Designing a nanobody against PTS sugar transporter subunit IIB

The target is PTS sugar transporter subunit IIB from Bacillota.

Target sequence: MRIMLVCAGGMSTSILVLKMQEACKKQNIKNEIWAIDYCSIKRYVGKVDIVLIAPQIANYISDIQHIMKKETKVYKIEEQAYGLMNGEKILESAMKKYEMEKDCE

Starting nanobody, numbered sequentially along the chain: QVQLQESGGGLVQAGGSLRLSCAASGNLSNLVIMGWYRQAPGKERELVAGILIDGRTYYADSVKGRFTISRDNAKNTVYLQMNSLKPEDTAVYYCAVLERRNGVVFIPDPYWGQGTQVTVSS

Folding the sequences together gives this model.
Amino acid sequence: MRIMLVCAGGMSTSILVLKMQEACKKQNIKNEIWAIDYCSIKRYVGKVDIVLIAPQIANYISDIQHIMKKETKVYKIEEQAYGLMNGEKILESAMKKYEMEKDCE
Amino acid sequence: QVQLQESGGGLVQAGGSLRLSCAASGNLSNLVIMGWYRQAPGKERELVAGILIDGRTYYADSVKGRFTISRDNAKNTVYLQMNSLKPEDTAVYYCAVLERRNGVVFIPDPYWGQGTQVTVSS
Repeated sequence: MRIMLVCAGGMSTSILVLKMQEACKKQNIKNEIWAIDYCSIKRYVGKVDIVLIAPQIANYISDIQHIMKKETKVYKIEEQAYGLMNGEKILESAMKKYEMEKDCE
Repeated sequence: QVQLQESGGGLVQAGGSLRLSCAASGNLSNLVIMGWYRQAPGKERELVAGILIDGRTYYADSVKGRFTISRDNAKNTVYLQMNSLKPEDTAVYYCAVLERRNGVVFIPDPYWGQGTQVTVSS
């Protein structure tokens, strides 16, 4: 899957991307994971399966969903997992939600 | 465009210590993270430790409490102090630099050093 993290700017999501990639390696799961600032989001329309939004910009969820393709899933990162930089939990939560919503669609 | 020079590997007995160093040069304007990965025979390269340009650090669970990453900003050099070494730490250790591509996107696809062998005998 193609998983994109979106933030307002800064270094915190880079650690999350690395930890999420390591979790994929441990589970033998092949995902493409990267991070961008919100200002670049239009460059990635049609190129992403899951968008994960940093809690600090959660108020943009509706705007992001409007910009993205209908089939792109947009989720907020849980504040506790974000604050702890728990990339494994963030990855597992996102994949679980995706599989549940994909099955209903 | 980034060049990495590693040193400090070697043979050590279990319970011993080694200090790895890695000097980075070239165009570092998009640098986000300097760090260390390792690759044991027959396994994939795995993340060991990293330090963000703002000084925050992170460690793989397998090395927490035993390994310490640090950086000398003036020299663009990162160090890995490895204490209480175990035979399972035996691997080639690679220095890694991670950057933002074109100033925009962070992709976890490092520039790699040449690697330095660490061997821990029991």

Every structure and every change in binding described here is a computational estimate, not a measurement.

The first variant carries I33A, and its predicted binding is much weaker than that of the starting design. The nanobody's Ile33, in CDR1, rests against Ser14 and Leu18 on a target helix. With alanine there, the complex cannot be modelled reliably. A methyl group probably leaves unfilled the space that the branched side chain occupies.

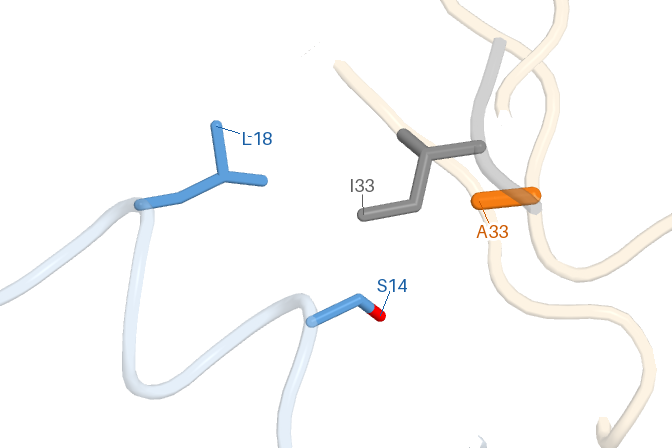
I33A beside target Ser14 and Leu18, with the old side chain in gray, the new one in orange and target residues in blue. These views use one predicted model apiece and draw its polar contacts as dashes; only those that persist from model to model count as bonds in the text.

F106L, in CDR3, makes predicted binding much weaker. Phe106 lies against the target's Ser14, Val17 and Leu18, while its backbone hydrogen-bonds to that of Ala35 on a target strand, so one residue ties into both helix and strand. The leucine variant has no dependable placement on the target, which suggests that hydrophobicity alone cannot replace the flat ring.

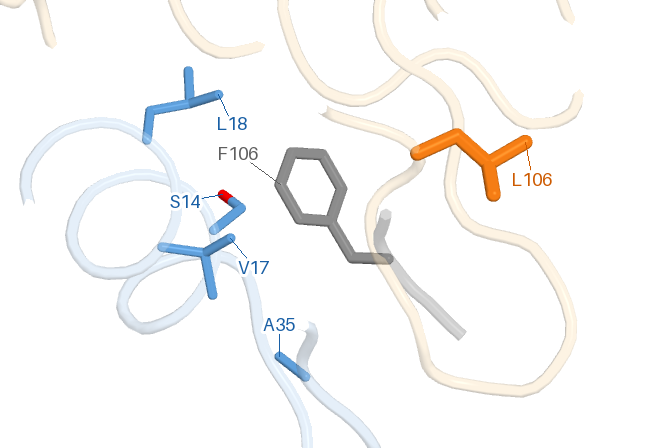
F106L laid onto the earlier design's pose, with target Ser14, Val17, Leu18 and Ala35.

With F106Y, predicted binding is also much weaker. The ring is kept, yet the binding mode becomes uncertain. Tyrosine adds only a hydroxyl, so the site by target Val17 and Leu18 may lack either room or a polar partner for it.

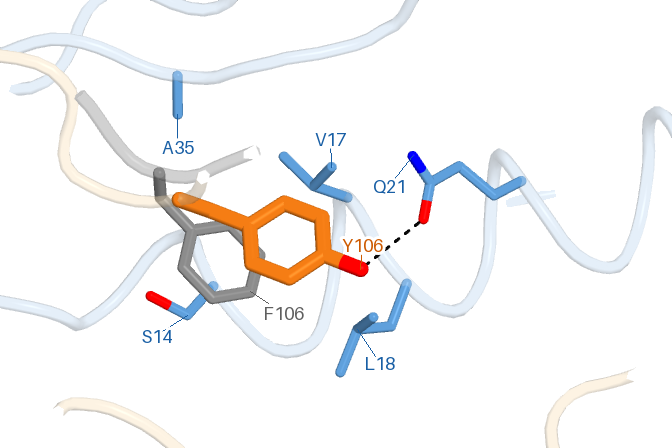
F106Y with target Ser14, Val17, Leu18, Gln21 and Ala35.

L98F, also in CDR3, gives stronger predicted binding and becomes the running best. Both leucine and phenylalanine touch target Leu18, but the ring offers a broader nonpolar face. Other contacts appear along the loop: Arg100 hydrogen-bonds to the backbone of target Gly9, and Val104 settles against target Asp37 and forms a backbone hydrogen bond with it. The larger side chain may therefore help position CDR3.

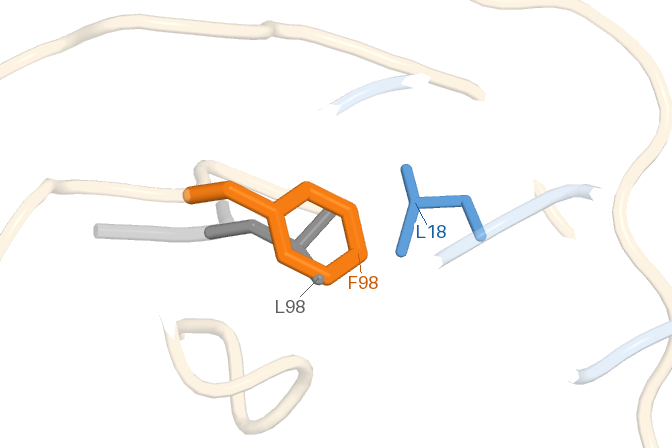
L98F with target Leu18.

Combining Y58G and F98Y leaves predicted binding much weaker than in the running best. Tyr58, in CDR2, covers target Ile15 and Lys19, and glycine removes that side chain altogether, while tyrosine at 98 brings a hydroxyl to the ring beside target Leu18. No reliable complex emerges, and this variant alone cannot separate the two effects.

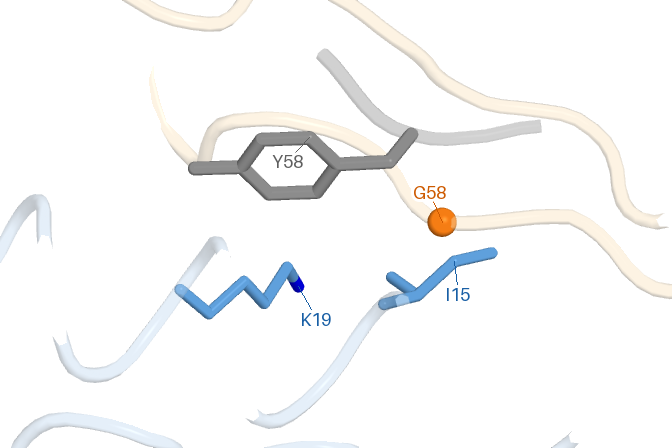
Y58G with target Ile15 and Lys19.

Predicted binding is much weaker for I53P with F98T as well. Ile53, in CDR2, touches target Met11, and Phe98 touches target Leu18. Proline constrains the backbone and threonine is small and polar, so either could contribute, but the model is too uncertain to show which contacts suffer.

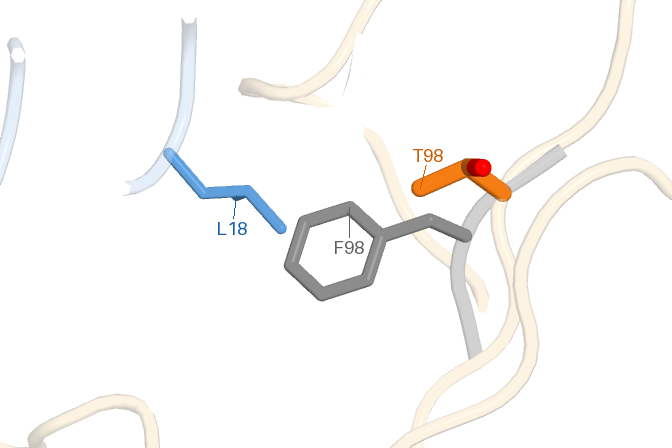
F98T with target Leu18.

F98Y on its own makes predicted binding weaker. Tyrosine still meets target Leu18, but the hydrogen bond from Arg100 to target Gly9 disappears, perhaps because the hydroxyl nudges the loop. The decline is milder than when Y58G accompanies it, which implies that stripping the side chain from position 58 carries its own cost.

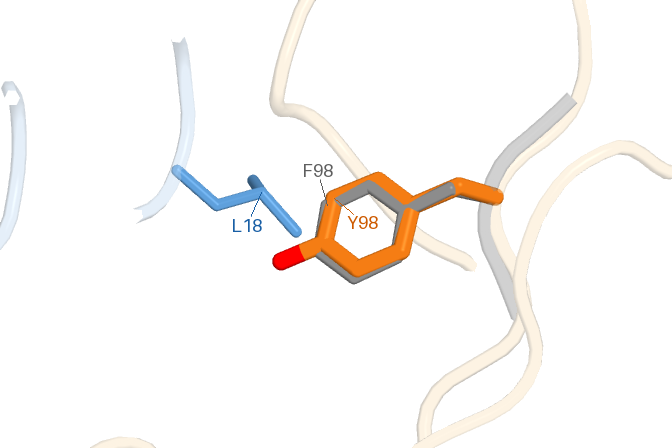
F98Y with target Leu18.

The pair L31I and V104P yields much weaker predicted binding. Leu31, in CDR1, has no consistent contact with the target, whereas Val104 makes the backbone hydrogen bond to target Asp37. The variant cannot be placed with confidence. Proline, which has no amide hydrogen to donate, is the likelier cause, although the two mutations are confounded here.

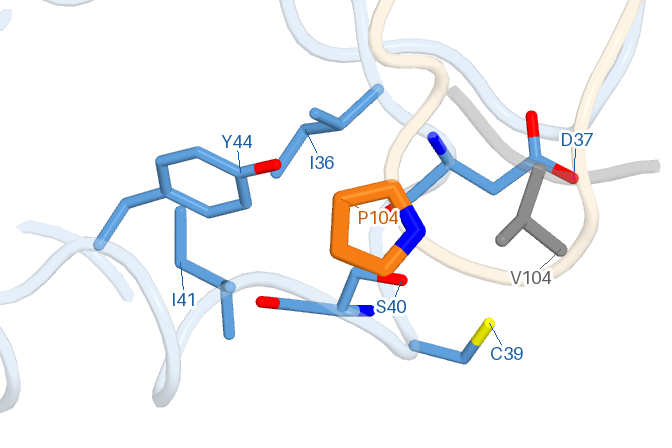
V104P laid onto the earlier design's pose, with target Ile36, Asp37, Cys39, Ser40, Ile41 and Tyr44.

For F106I, predicted binding is much weaker. Isoleucine keeps the contacts with target Ser14, Val17 and Leu18 but loses the backbone bond to Ala35. The loop rearranges: Arg100 lets go of target Gly9, Gly103 replaces Val104 as the partner of target Asp37, Asn102 reaches target Arg43, and Val105 meets target Ser14. These new contacts do not compensate, and the phenyl ring seems to matter for seating the backbone against the strand.

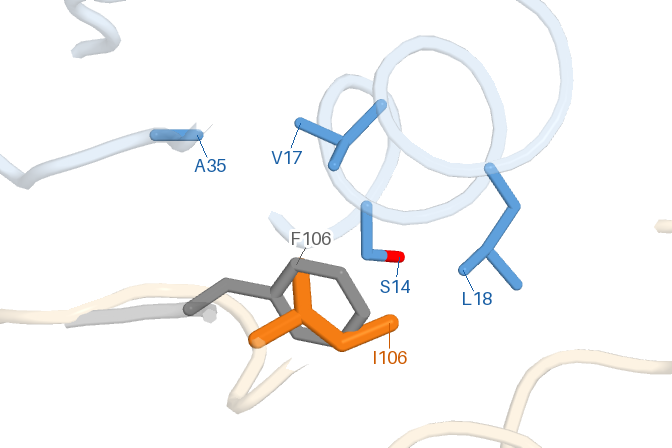
F106I with target Ser14, Val17, Leu18 and Ala35.

V104P alone results in much weaker predicted binding, so L31I is not needed to explain the earlier drop. Again there is no trustworthy model of the complex. Proline's rigid ring and missing amide hydrogen probably conflict with the backbone pairing that valine makes at target Asp37.

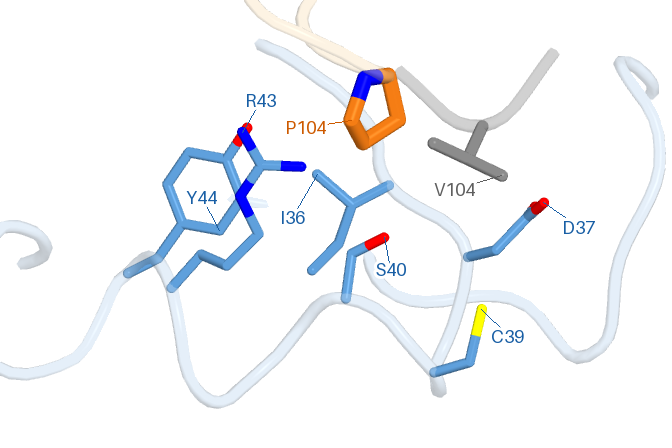
V104P with target Ile36, Asp37, Cys39, Ser40, Arg43 and Tyr44.

Predicted binding is stronger with V104G, which joins L98F in the running best. Glycine gives up valine's contacts with target Asp37 and only grazes the stretch from Ala35 to Asp37. The neighbouring Gly103 now pairs with the backbone of Asp37 and also hydrogen-bonds to target Ser40. Taken with the proline result, this suggests that backbone freedom is worth more here than side-chain contact.

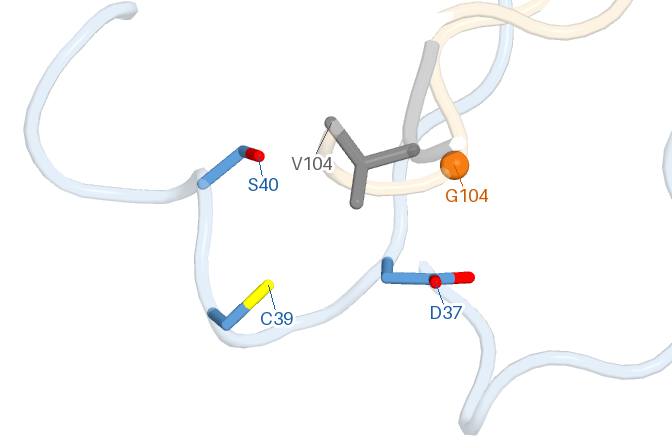
V104G with target Asp37, Cys39 and Ser40.

A variant with L52F and P108T shows much weaker predicted binding. In the running best, Leu52 of CDR2 sits against target Ile15, and Pro108 of CDR3 against target Val17 and Gln21. The arrangement is unresolved after the mutations. A bulkier residue at 52 could crowd the helix, and threonine at 108 could loosen the loop, but neither is isolated.

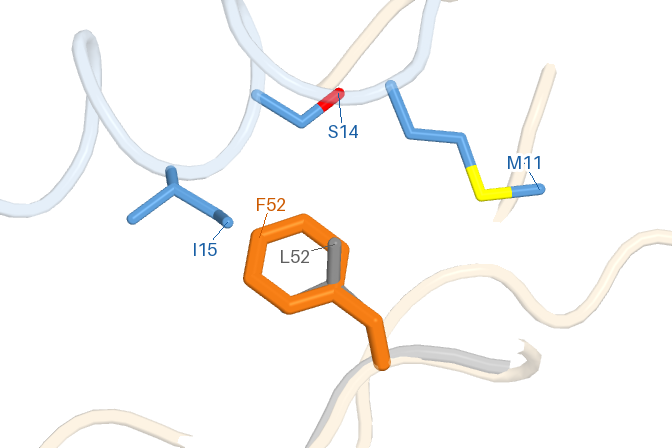
L52F laid onto the earlier design's pose, with target Met11, Ser14 and Ile15.

R56W, in CDR2, makes predicted binding much weaker. Arg56 hydrogen-bonds to target Ser12, and with tryptophan the nanobody finds no convincing position. A rigid indole is probably a poor substitute for a long, flexible side chain with a polar tip.

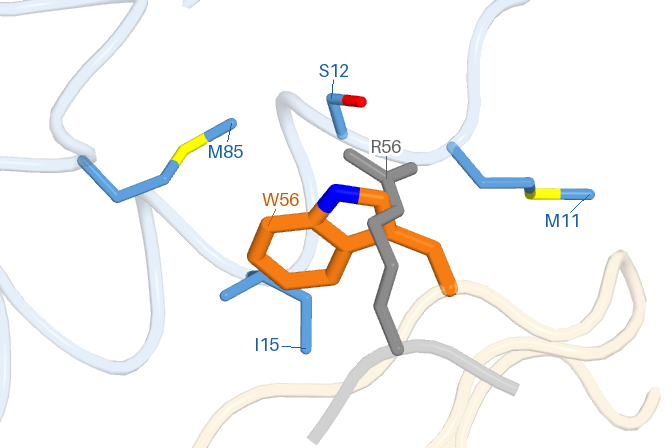
R56W with target Met11, Ser12, Ile15 and Met85.

With R56D, predicted binding is again much weaker. Aspartate makes no lasting contact with the target, so the Ser12 bond is gone. The backbone bonds from framework Arg45 to target Lys25 and from Gly103 to target Asp37 also vanish, while Val105 gains contact with target Trp34. Polarity alone appears insufficient at 56, and arginine's reach or positive charge may be what counts.

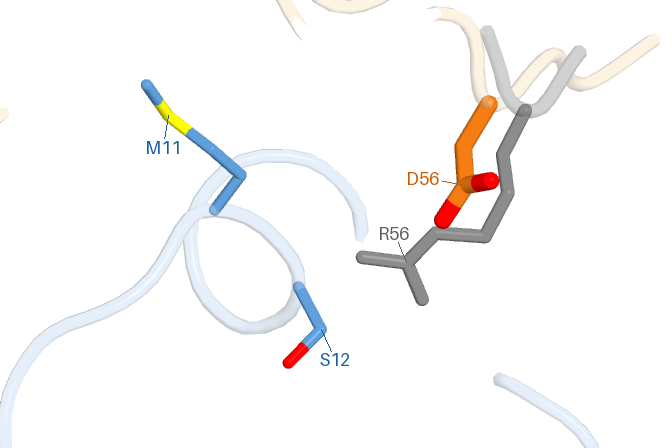
R56D with target Met11 and Ser12.

D54W, in the same loop, leads to weaker predicted binding. Asp54 lies against target Met11, but the much larger tryptophan only brushes Gly10 and Met11. Arg56 trades its bond to target Ser12 for contact with target Met85, and Gly103 loses its pairing with target Asp37. The indole seems to disturb its neighbours without gaining useful surface.

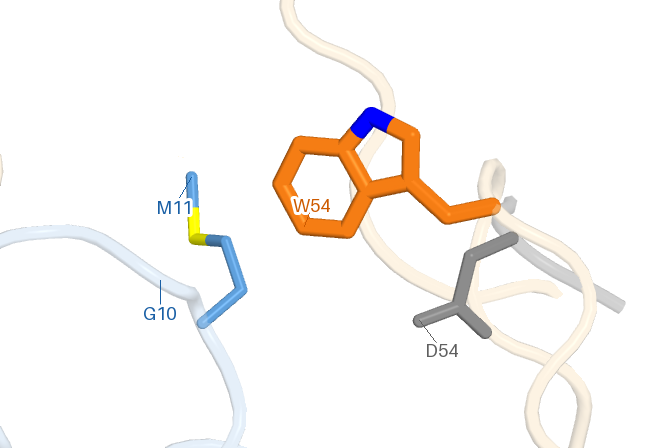
D54W with target Gly10 and Met11.

Together, V32L and Y58F make predicted binding stronger, and both are carried into the running best. Val32, in CDR1, has no regular target contact, whereas the longer leucine reaches target Met11. Phe58 keeps the contact with target Ile15 and exchanges Lys19 for Leu18, a nonpolar setting that should suit a ring without a hydroxyl. In CDR3, Ile107 and Pro108 gain contact with target Trp34, and Pro108 with target Ile33, while the nanobody's own Ile33 leaves target Ser14. Either mutation, or both, could account for the gain.

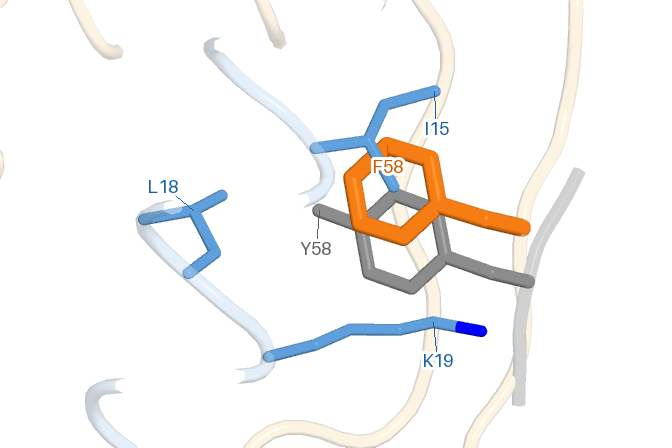
Y58F with target Ile15, Leu18 and Lys19.

On this new background, F106Y gives much weaker predicted binding. Tyrosine keeps the backbone bond to target Ala35 and lies against that residue, but leaves Ser14, Val17 and Leu18. The target Asp37 pairing shifts from Gly103 to Gly104, Ile107 loses target Trp34, and Pro108 loses target Ile33. The hydroxyl apparently keeps the ring out of its site on the helix, and the backbone bond is not enough without it.

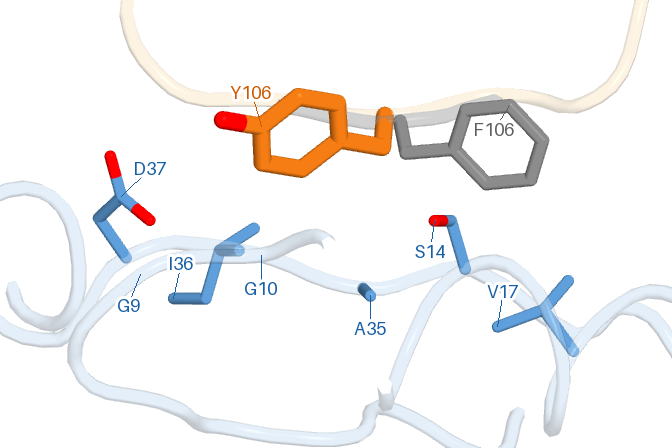
F106Y with target Gly9, Gly10, Ser14, Val17, Ala35, Ile36 and Asp37.

Predicted binding is much weaker with L52Y. Leu52 fits against target Met11 and Ile15, and the tyrosine variant cannot be positioned reliably. Both aromatic replacements at 52 occur in variants that fare poorly, consistent with a site too tight for a ring, though only this one tests the position alone.

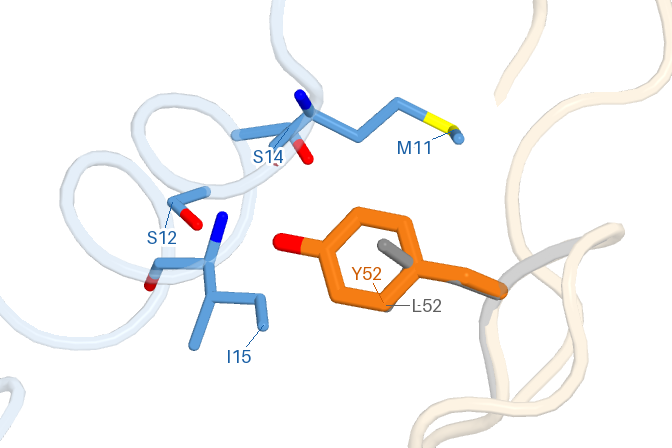
L52Y laid onto the earlier design's pose, with target Met11, Ser12, Ser14 and Ile15.

The best design overall carries V32L, Y58F, L98F and V104G. Its interface is modelled with confidence, and its predicted binding is much stronger than that of the starting nanobody.

Final sequence: QVQLQESGGGLVQAGGSLRLSCAASGNLSNLLIMGWYRQAPGKERELVAGILIDGRTFYADSVKGRFTISRDNAKNTVYLQMNSLKPEDTAVYYCAVFERRNGGVFIPDPYWGQGTQVTVSS

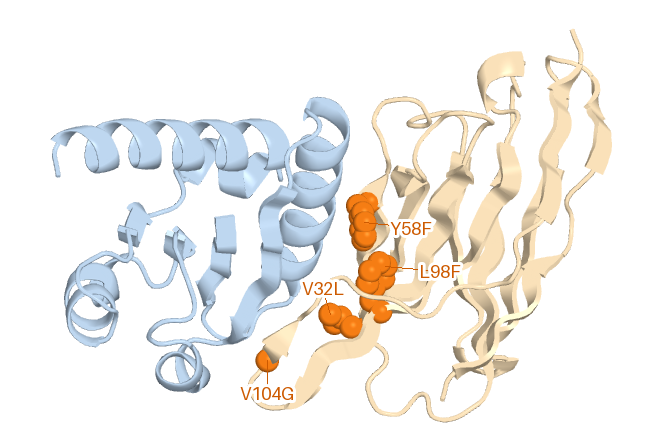
The whole final complex, with the target in pale blue, the nanobody in pale orange and the side chains that differ from the start as orange spheres.

The predictions favor a binder that covers the target's helical face at Met11, Ile15, Val17 and Leu18 with closely fitting nonpolar side chains. Phenylalanine is preferred at nanobody position 106, where leucine, isoleucine and tyrosine all fall far short, and at 98, against target Leu18. Leucine suits 52, and isoleucine is favored over alanine at 33. Leu32 and Phe58 are supported as a pair, with Ile53 and Asp54 completing the cover of target Met11.

Along the target's strand, the models favor backbone pairing from Phe106 to Ala35 and from Gly103 to Asp37, with a flexible glycine at 104 and with Ile107 and Pro108 against target Trp34. Among the polar contacts, Arg56 is worth keeping for target Ser12. The best design also has Arg100 forming a salt bridge with target Asp37 and a hydrogen bond to the Gly10 backbone, while the framework backbone at Arg45 and Leu47 holds target Lys25 and Glu22. The predictions argue against ring hydroxyls at 98 and 106, proline at 104, bulky aromatics at 52, 54 and 56, aspartate at 56, and probably the loss of the side chain at 58.